The target is an acetyltransferase from the bacterium Halobacteriovorax marinus, or possibly one domain of it. The site lies along a strand near its N-terminus and takes in part of a neighboring strand and a helix. The binder is a nanobody, numbered sequentially along its chain, as is the target.

Target sequence: MDLKISKSFNQNAIATLYKNKHDLKLAFPSAKYPVDMKDWHDWIEKTESENFSLLWENKDGFISHLAIKSFREKPGIVYLCFFIIDEKYRGKGLSSKILDDAYRFVREELSKSELWLVVDPKNKKAFNIYLNEGFKVIDEREAGLRMMKQL

Starting nanobody: QVQLVESGGGSVQAGGSLRLSCAASGSLRSFLQVGWFRQAPGKEREGVAALFTIGGHTYYADSVKGRFTVSLDNAKNTVYLQMNSLKPEDTALYYCAASTVRSTRRLDEEDVDYWGQGTQVTVSA

A model of the two together, with the target as the first chain:
């Protein structure tokens, strides 16, 4: 499984990974379904942050994707966004390995020690994954529970 | 729309040094990876060294670690390869490369968006 890093989203990857409406609404509630790449381009091109697309793939296709948002004006704040594993790779214990790659990118390449996210509490699978990964609930925002992991 | 022009190649005896330059016609800051590949006679092109523009981290092939140094001058839009303790095995055509996508395991030729024309390095015994 290979990790690819980019400053833009791969259209084929996003369309393939988010073919299920429920998955899209859990990850990116304000985005249109079916996938409309304008929503994704607008998100990644915001100038207040440096944003990265992390894509895991093999010879057979796309495995997983997440985005990293590193705020320019708040240098200690990095967010994990849009985490998804393709349906055929779910339930195989891959989430920990995928997230470990993301932690390494944030710690070693961005030189940041705290990783933040917001999760809808109704997304129980993701919430439990983050708890098991050592994320702690910090507070509640309009968009959901804000969690943080010390890297 | 970005052109990459290599210079600084030539002939040198084993143990010698060369510095390659790659001038870009546009900003290299828009790329995630800038670096160098090489192709020896009768061999496939291989990744040599790269600078990740985020945080200034570097990648080196095992065969050149400790001998080669990659660097970037953003003001001049120029990437350099300092090659020390050169060996005959370093003889190759050296290509500058720039990518908007990078792999974490290797320098992947398929990710390269722009190539230079190449500059020859020849190391005699």
């Amino acid at each position: 499984m290979d990790l690819k890093i980019s400053k833009s989203f791969n259209q084929n990857a996003i369309a393939t990974l988010y073919k299920n409406k429920h998955d899209l609404k859990l990850a990116f509630p304000s985005a249109k379904y079916p996938v409309d790449m304008k929503d994704w381009h607008d998100w990644i091109e915001k100038t207040e942050s440096e944003n990265f697309s992390l894509l895991w793939e093999n010879k057979d296709g796309f495995i997983s994707h997440l985005a990293i948002k590193s705020f320019r004006e708040k240098p200690g704040i990095v967010y994990l966004c849009f985490f998804i594993i393709d349906e055929k790779y779910r339930g195989k214990g891959l989430s920990s390995k995928i997230l470990d790659d993301a932690y390494r990118f944030v710690r070693e390449e961005l030189s940041k020690s705290e990783l933040w996210l917001v999760v809808d509490p109704k997304n129980k699978k993701a919430f439990n994954i983050y708890l098991n990964e050592g994320f702690k609930v910090i507070d509640e925002r309009e968009a959901g529970l804000r969690m943080m992991k010390q890297l | 729309q970005v052109q990459l022009v290599e210079s600084g190649g030539g002939s040198v005896q084993a143990g010698g040094s060369l510095r390659l330059s790659c001038a870009a016609s546009g900003s290299l800051r828009s790329f995630l990876q800038v670096g160098w590949f090489r192709q020896a006679p009768g061999k496939e092109r291989e990744g040599v060294a790269a600078l990740f523009t985020i945080g200034g981290h570097t990648y080196y092939a095992d065969s050149v670690k400790g001998r080669f140094t990659v660097s970037l001058d953003n003001a001049k839009n120029t990437v350099y390869l300092q090659m020390n303790s050169l060996k005959p095995e370093d003889t190759a055509l050296y290509y500058c490369a720039a990518s908007t996508v990078r792999s974490t395991r290797r320098l992947d030729e398929e990710d390269v968006d722009y190539w230079g024309q190449g500059t020859q390095v020849t190391v005699s015994a």

At the start, the nanobody's CDR3 runs alongside the target strand from Asp2 to Ile5, CDR1 sits by target Ile5 to Lys7, and CDR2 faces target Phe52, Glu108 and Glu109. Each round mutates the working design, meaning the best nanobody so far, and is compared with it. All structures and binding changes here are computed, and none is measured.

## Round 1: binder Arg106

Q: What does R106Y do in CDR3?

A: It is predicted to be very damaging. Arg106 forms a salt bridge with target Asp2, although it also sits near the like charge of target Lys4. With tyrosine, the model cannot place the nanobody reliably. The lost attraction may matter more than the relieved repulsion, but there are no dependable new contacts to check. Arg106 stays.

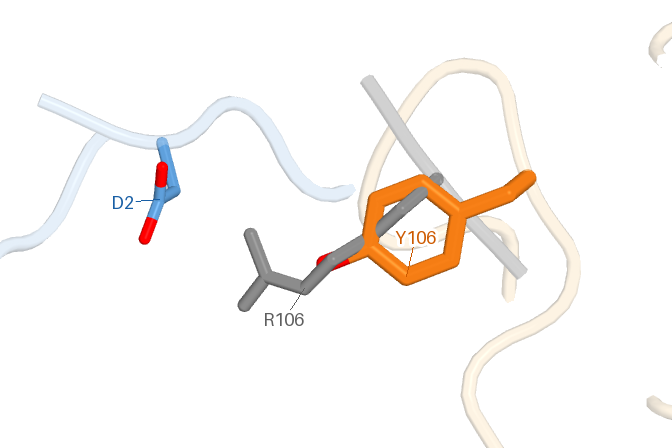
R106Y beside target Asp2, with the old side chain in gray, the new one in orange and target residues in blue. Each close-up shows one of several predicted models, with close polar atoms joined by dashes; some don't hold up in repeat predictions, and the text doesn't count them.

## Round 2: binder Ile54 and Asp111

Q: How does I54V in CDR2 fare together with D111T in CDR3?

A: The pair ranks lower and is dropped. Val54 still rests against target Phe52, as isoleucine does. Thr111 only grazes target Lys4, giving up the aspartate's packing and salt bridge, and binder Thr104 loses its backbone hydrogen bond with target Leu3. The missing charge is a plausible cause, though the two mutations cannot be separated.

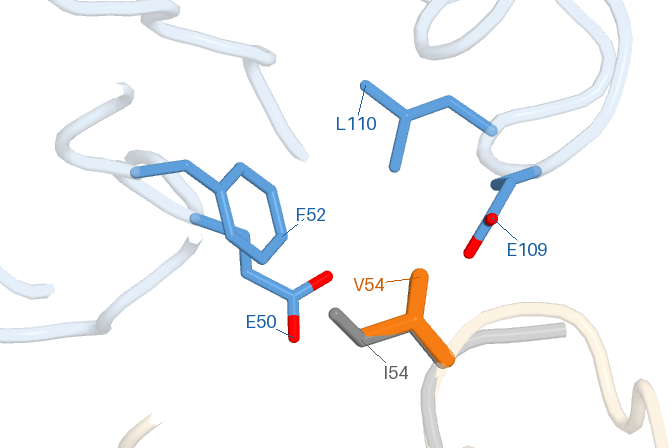
I54V with target Glu50, Phe52, Glu109 and Leu110.

## Round 3: binder His57

Q: What happens with H57Y in CDR2?

A: Computed binding is essentially unchanged. His57 hydrogen-bonds to the backbone of target Glu108 and leans on Glu109. Tyrosine keeps only the Glu109 contact, while binder Thr100 gains a backbone hydrogen bond to target Ser6. With no net benefit, the working design keeps histidine.

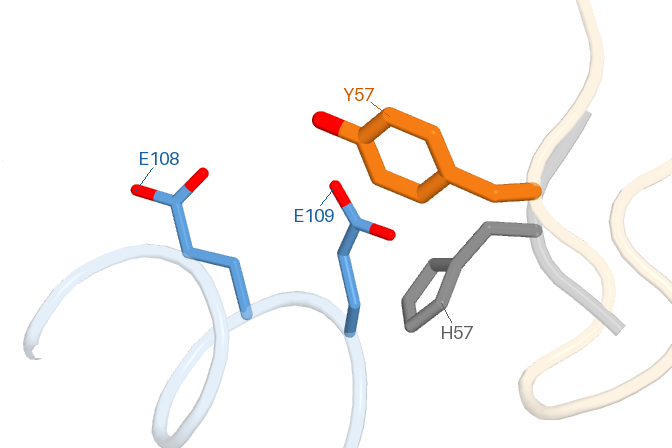
H57Y next to target Glu108 and Glu109.

## Round 4: binder His57 again

Q: And H57A, which removes the ring altogether?

A: It is predicted to be tolerated, ranking about level with the working design. Alanine makes no lasting contact with the target, so the links to Glu108 and Glu109 both go. Taken with the tyrosine result, this suggests that position 57 contributes little. His57 remains.

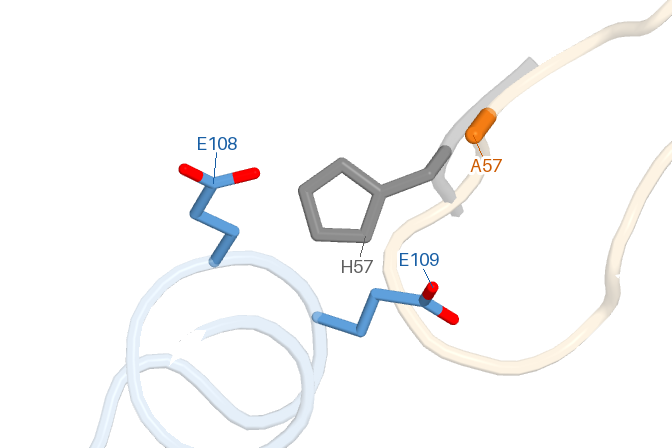
H57A next to target Glu108 and Glu109.

## Round 5: binder Ile54 and Gly55

Q: What comes of combining I54L and G55N in CDR2?

A: Computed binding goes up, and both mutations enter the working design. Leu54 keeps the contact with target Phe52 and also reaches target Phe105. Gly55 only brushes target Glu109, and Asn55 lightly touches both Glu108 and Glu109, while binder His57 stops leaning on Glu109. Leucine's shape may suit the aromatic patch better, but neither mutation is tested alone.

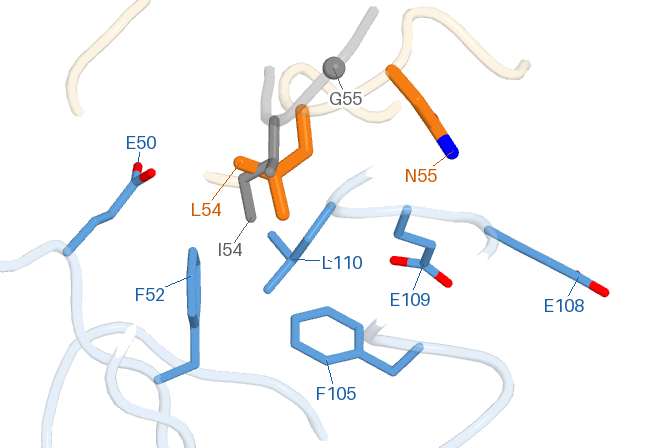
I54L and G55N with target residues including Phe52, Phe105, Glu108 and Glu109.

## Round 6: binder Asp108

Q: How does the complex respond to D108W in CDR3?

A: The mutation is predicted to destabilize it severely. Asp108 forms a salt bridge with target Lys4, whereas tryptophan finds no stable partner on the target. Binder Ser103 and Asp111 also stop packing against Lys4, and Arg106 loses its bridge to target Asp2. The small acid seems to help organize this whole charged cluster, and it is retained.

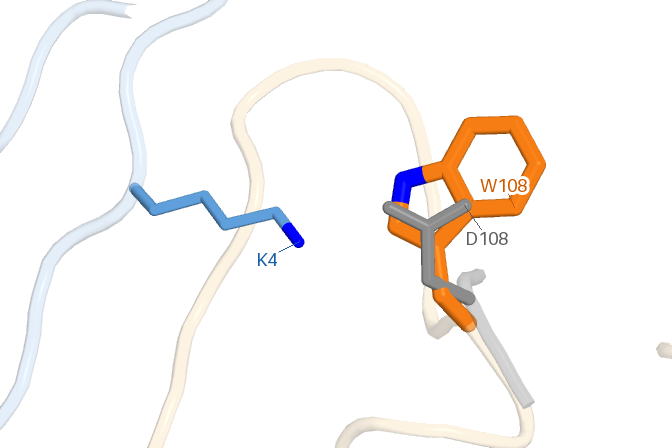
D108W near target Lys4.

## Round 7: binder Gly56

Q: What is the effect of G56D in CDR2?

A: It ranks higher and is carried forward. Neither glycine nor aspartate keeps in touch with the target, so direct contacts do not explain the gain. Elsewhere, binder Ser30 gains a backbone hydrogen bond to target Lys7, Leu32 meets target Phe52, and Leu54 meets target Glu109, although Ser103 eases away from target Lys4. Replacing a flexible glycine may settle the loop and shift how the nanobody sits.

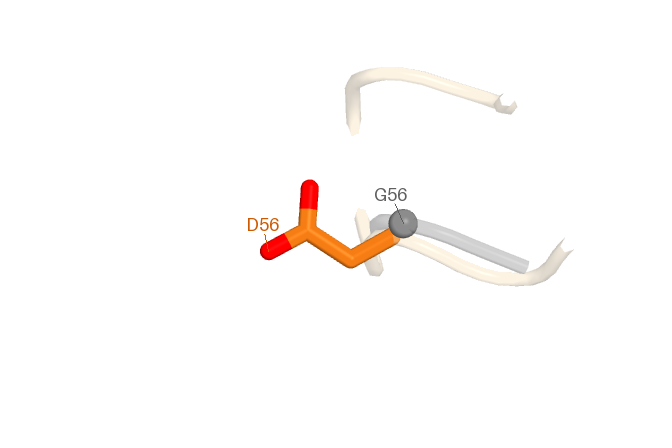
G56D, with no target residue close enough to be drawn.

## Round 8: binder Ser103

Q: What does S103P do in CDR3?

A: Computed binding goes down sharply, so serine stays. Both residues only skim target Leu3 and Lys4. The losses lie elsewhere: binder Thr100 gives up backbone pairing with target Lys7, Leu32 leaves target Phe52, and Leu54 leaves target Glu109. Proline restricts the backbone, which may distort the loop as it follows the target strand.

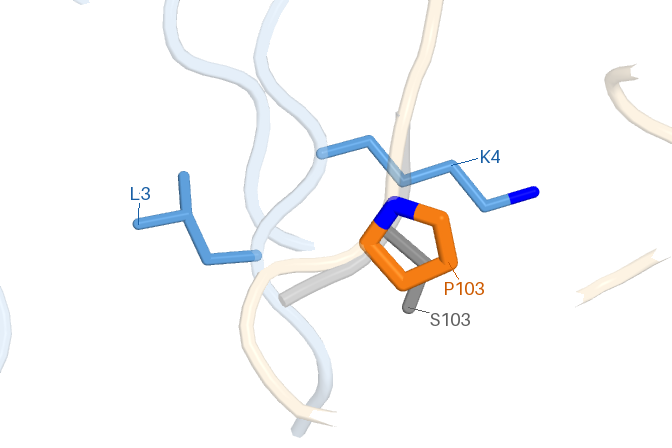
S103P alongside target Leu3 and Lys4.

## Round 9: binder Arg29 and Asp111

Q: How do R29K in CDR1 and D111E in CDR3 fare together?

A: The pair ranks far lower, although both charges are conserved, and is discarded. Lys29, like arginine, hardly reaches target Lys7, and Glu111 keeps the packing and salt bridge with target Lys4. Yet the links from binder Ser30 to target Lys7, Leu32 to Phe52 and Leu54 to Glu109 disappear. The mutated residues' own contacts do not explain the drop, and either could be responsible.

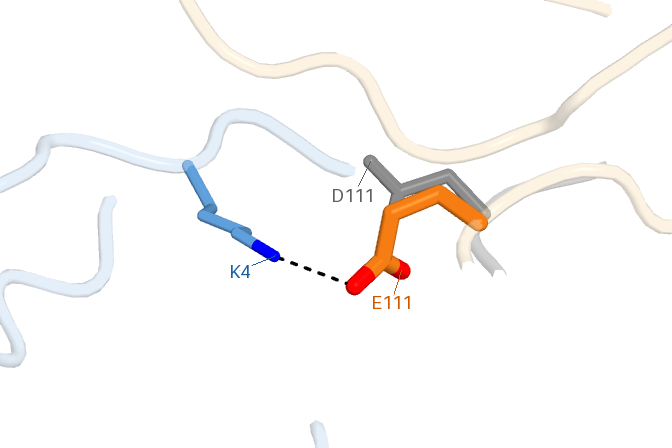
D111E beside target Lys4.

## Round 10: binder Arg102

Q: What follows from R102P in CDR3?

A: A large predicted loss of binding follows. Arg102 pairs its backbone with target Ile5, lies against that residue and forms a salt bridge with target Glu109. With proline, the nanobody adopts a different pose, placing position 102 against target Pro121, Phe127 and Leu145. Proline has neither a backbone NH nor a charge, so it probably undermines both the strand pairing and the link to the helix. Arg102 is kept.

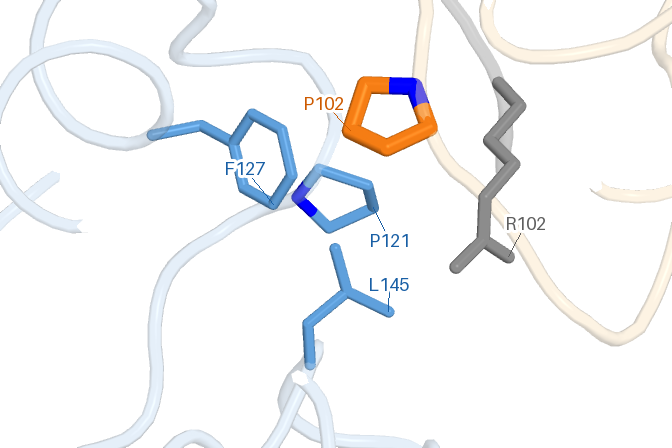
R102P with target Pro121, Phe127 and Leu145, the old binder laid onto the new pose.

## Round 11: binder Phe52

Q: What happens when the nanobody takes F52N in CDR2?

A: The mutation is predicted to be advantageous and joins the working design. The binder's phenylalanine has no consistent contact with the target, while asparagine hydrogen-bonds to target Glu109. Binder Arg102 stops packing against target Ile5, apparently an affordable loss. A small hydrogen-bond donor seems a better neighbor for the glutamate than a hydrophobic ring.

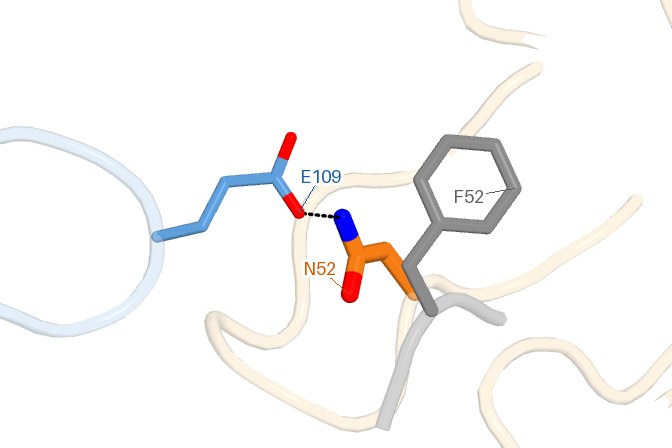
F52N beside target Glu109.

## Round 12: binder Val101

Q: What does V101T change in CDR3?

A: It is predicted to stabilize the complex, and it is adopted. Valine rests against target Lys4. Threonine keeps that contact and adds packing and a hydrogen bond with target Ser6, while binder Thr100 gains a backbone hydrogen bond to the same serine. Threonine probably works by supplying a hydroxyl while preserving valine's branched shape.

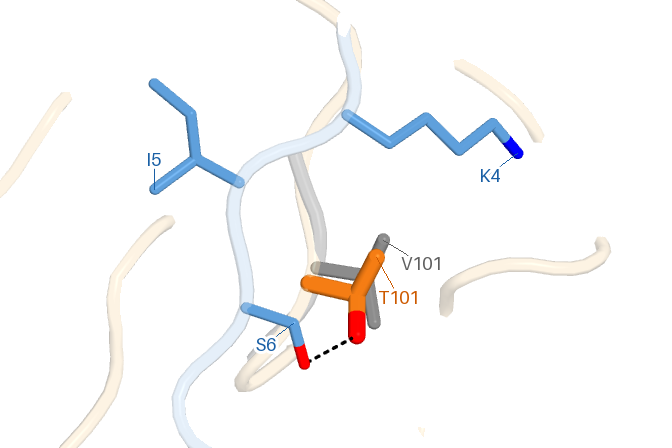
V101T along target Lys4, Ile5 and Ser6.

## Round 13: binder Thr100

Q: How does T100R fare in CDR3?

A: It ranks about the same, and threonine stays. Both residues make backbone hydrogen bonds with target Ser6 and Lys7. Arginine adds further hydrogen bonding and packing with Lys7, plus a salt bridge to target Glu45. These extras bring no predicted benefit, perhaps because immobilizing a long, solvated side chain costs as much as it returns.

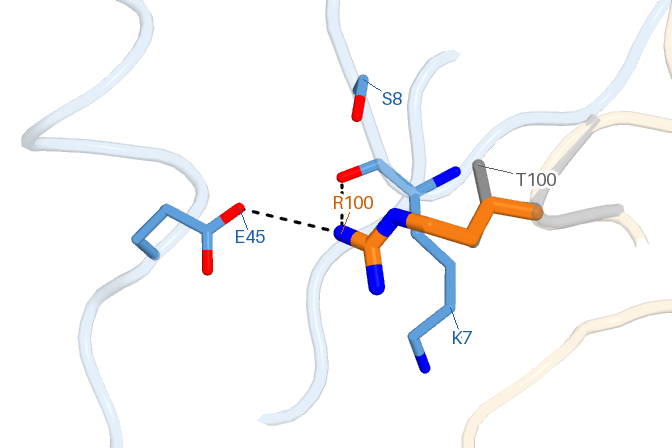
T100R with target Lys7, Ser8 and Glu45.

## Round 14: binder Ser103 again

Q: What about S103Y at this CDR3 position?

A: It is predicted to be highly damaging and is not kept. Where serine only skims the strand, tyrosine presses against target Asp2 and Lys4 and hydrogen-bonds to target Glu57. However, binder Asp108 loses its salt bridge to Lys4, Asp111 loses its packing there, and Thr104 loses a hydrogen bond to the target Leu3 backbone. Together with proline, this suggests that position 103 needs a small residue that leaves the loop undisturbed.

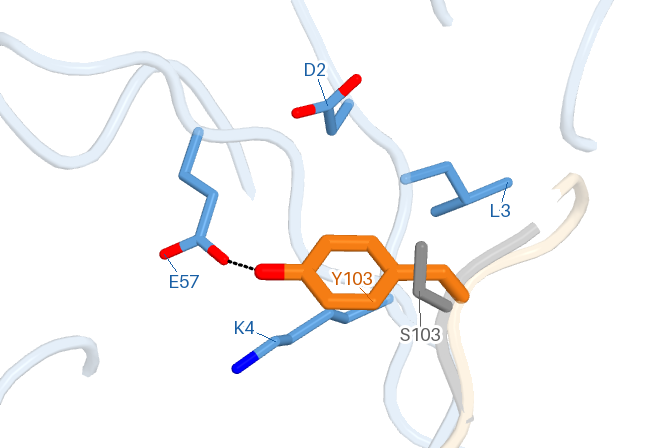
S103Y among target Asp2, Leu3, Lys4 and Glu57.

## Round 15: binder Thr101

Q: What does T101D do in CDR3?

A: Computed binding goes down steeply, so Thr101 remains. Aspartate keeps the Lys4 contact and Ser6 hydrogen bond on the target and adds a salt bridge to Lys4, but no longer packs against Ser6. Binder Thr100 and Thr104 lose hydrogen bonds to target Ser6 and the Leu3 backbone, and Arg105 loses its bridge to target Asp2. The branched shape of valine and threonine, which suits an extended backbone, may matter more here than another charge.

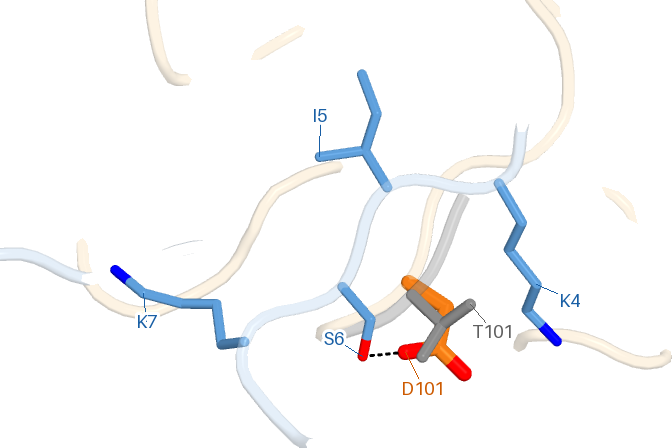
T101D along target Lys4 to Lys7.

## Round 16: binder Ser30 and Thr104

Q: How does S30E in CDR1 combine with T104L in CDR3?

A: The combination ranks lower and is set aside. Glu30 preserves serine's backbone hydrogen bond to target Lys7. Thr104 bonds to the target Leu3 backbone through both main chain and side chain, and nestles against Leu3 and Ile5. Leucine keeps only the Leu3 packing. That points toward T104L, though S30E cannot be cleared.

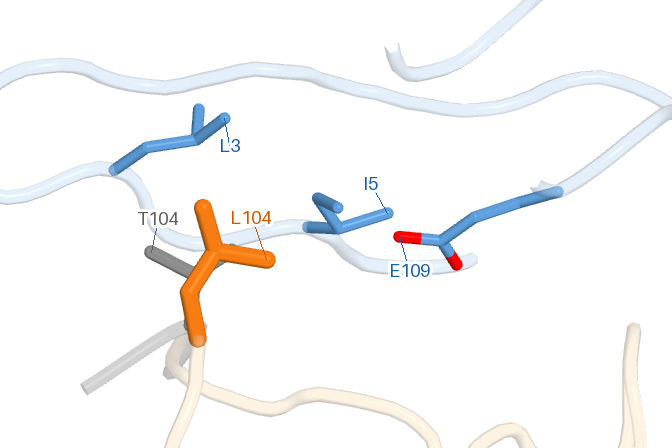
T104L with target Leu3, Ile5 and Glu109.

## Round 17: binder Leu32

Q: What is the effect of L32F in CDR1?

A: It is predicted to destabilize the complex greatly, and leucine stays. Leu32 touches target Ile5, Ser6, Lys7 and Phe52. Phenylalanine keeps Ile5 and Phe52 and reaches Phe105, but leaves Ser6 and Lys7. Binder Arg29 gains a backbone hydrogen bond to target Lys7, while Leu54 and Asn55 part from target Glu109, and Thr104 loses a hydrogen bond to the Leu3 backbone. The larger ring may wedge neighboring loops out of place.

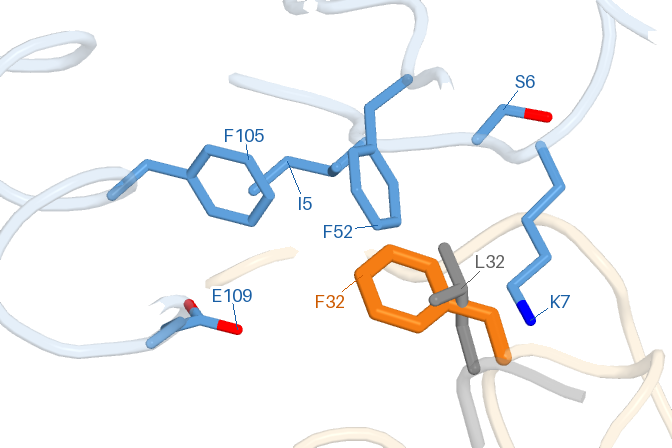
L32F with target Ile5, Ser6, Lys7, Phe52, Phe105 and Glu109.

## What this target wants

The best design overall emerges in round 12 and carries F52N, I54L, G55N, G56D and V101T. It ranks far higher than the start, with a confidently predicted interface.

Final nanobody: QVQLVESGGGSVQAGGSLRLSCAASGSLRSFLQVGWFRQAPGKEREGVAALNTLNDHTYYADSVKGRFTVSLDNAKNTVYLQMNSLKPEDTALYYCAASTTRSTRRLDEEDVDYWGQGTQVTVSA

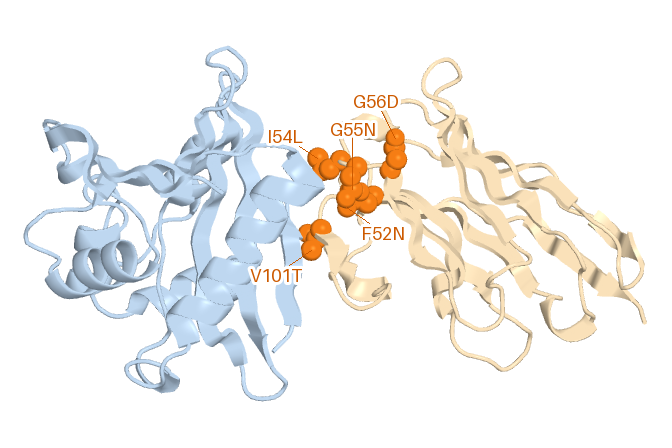
The whole final complex, with the target pale blue, the binder pale orange and side chains that differ from the start as orange spheres.

The predictions favor a CDR3 that pairs its backbone with the target's N-terminal strand, through binder Thr100, Arg102 and Thr104. Threonine suits position 101 beside target Ser6, and probably 104 beside Leu3. Complementary charges surround this pairing: binder Arg105 and Arg106 meet target Asp2, Asp108 and Asp111 meet Lys4, and Arg102 meets Glu109.

Around target Phe52, the favored design has leucines at binder positions 32 and 54. It offers target Glu109 a small hydrogen-bond donor at 52 and an asparagine at 55, the latter tested only with Leu54. Aspartate at 56 seems to help indirectly, while position 57 tolerates large and small side chains.

The predictions argue against proline at binder 102 or 103, aspartate at 101, and aromatic replacements at 32, 103, 106 or 108. Above all, they disfavor new contacts that come at the expense of the strand's existing hydrogen bonds and salt bridges.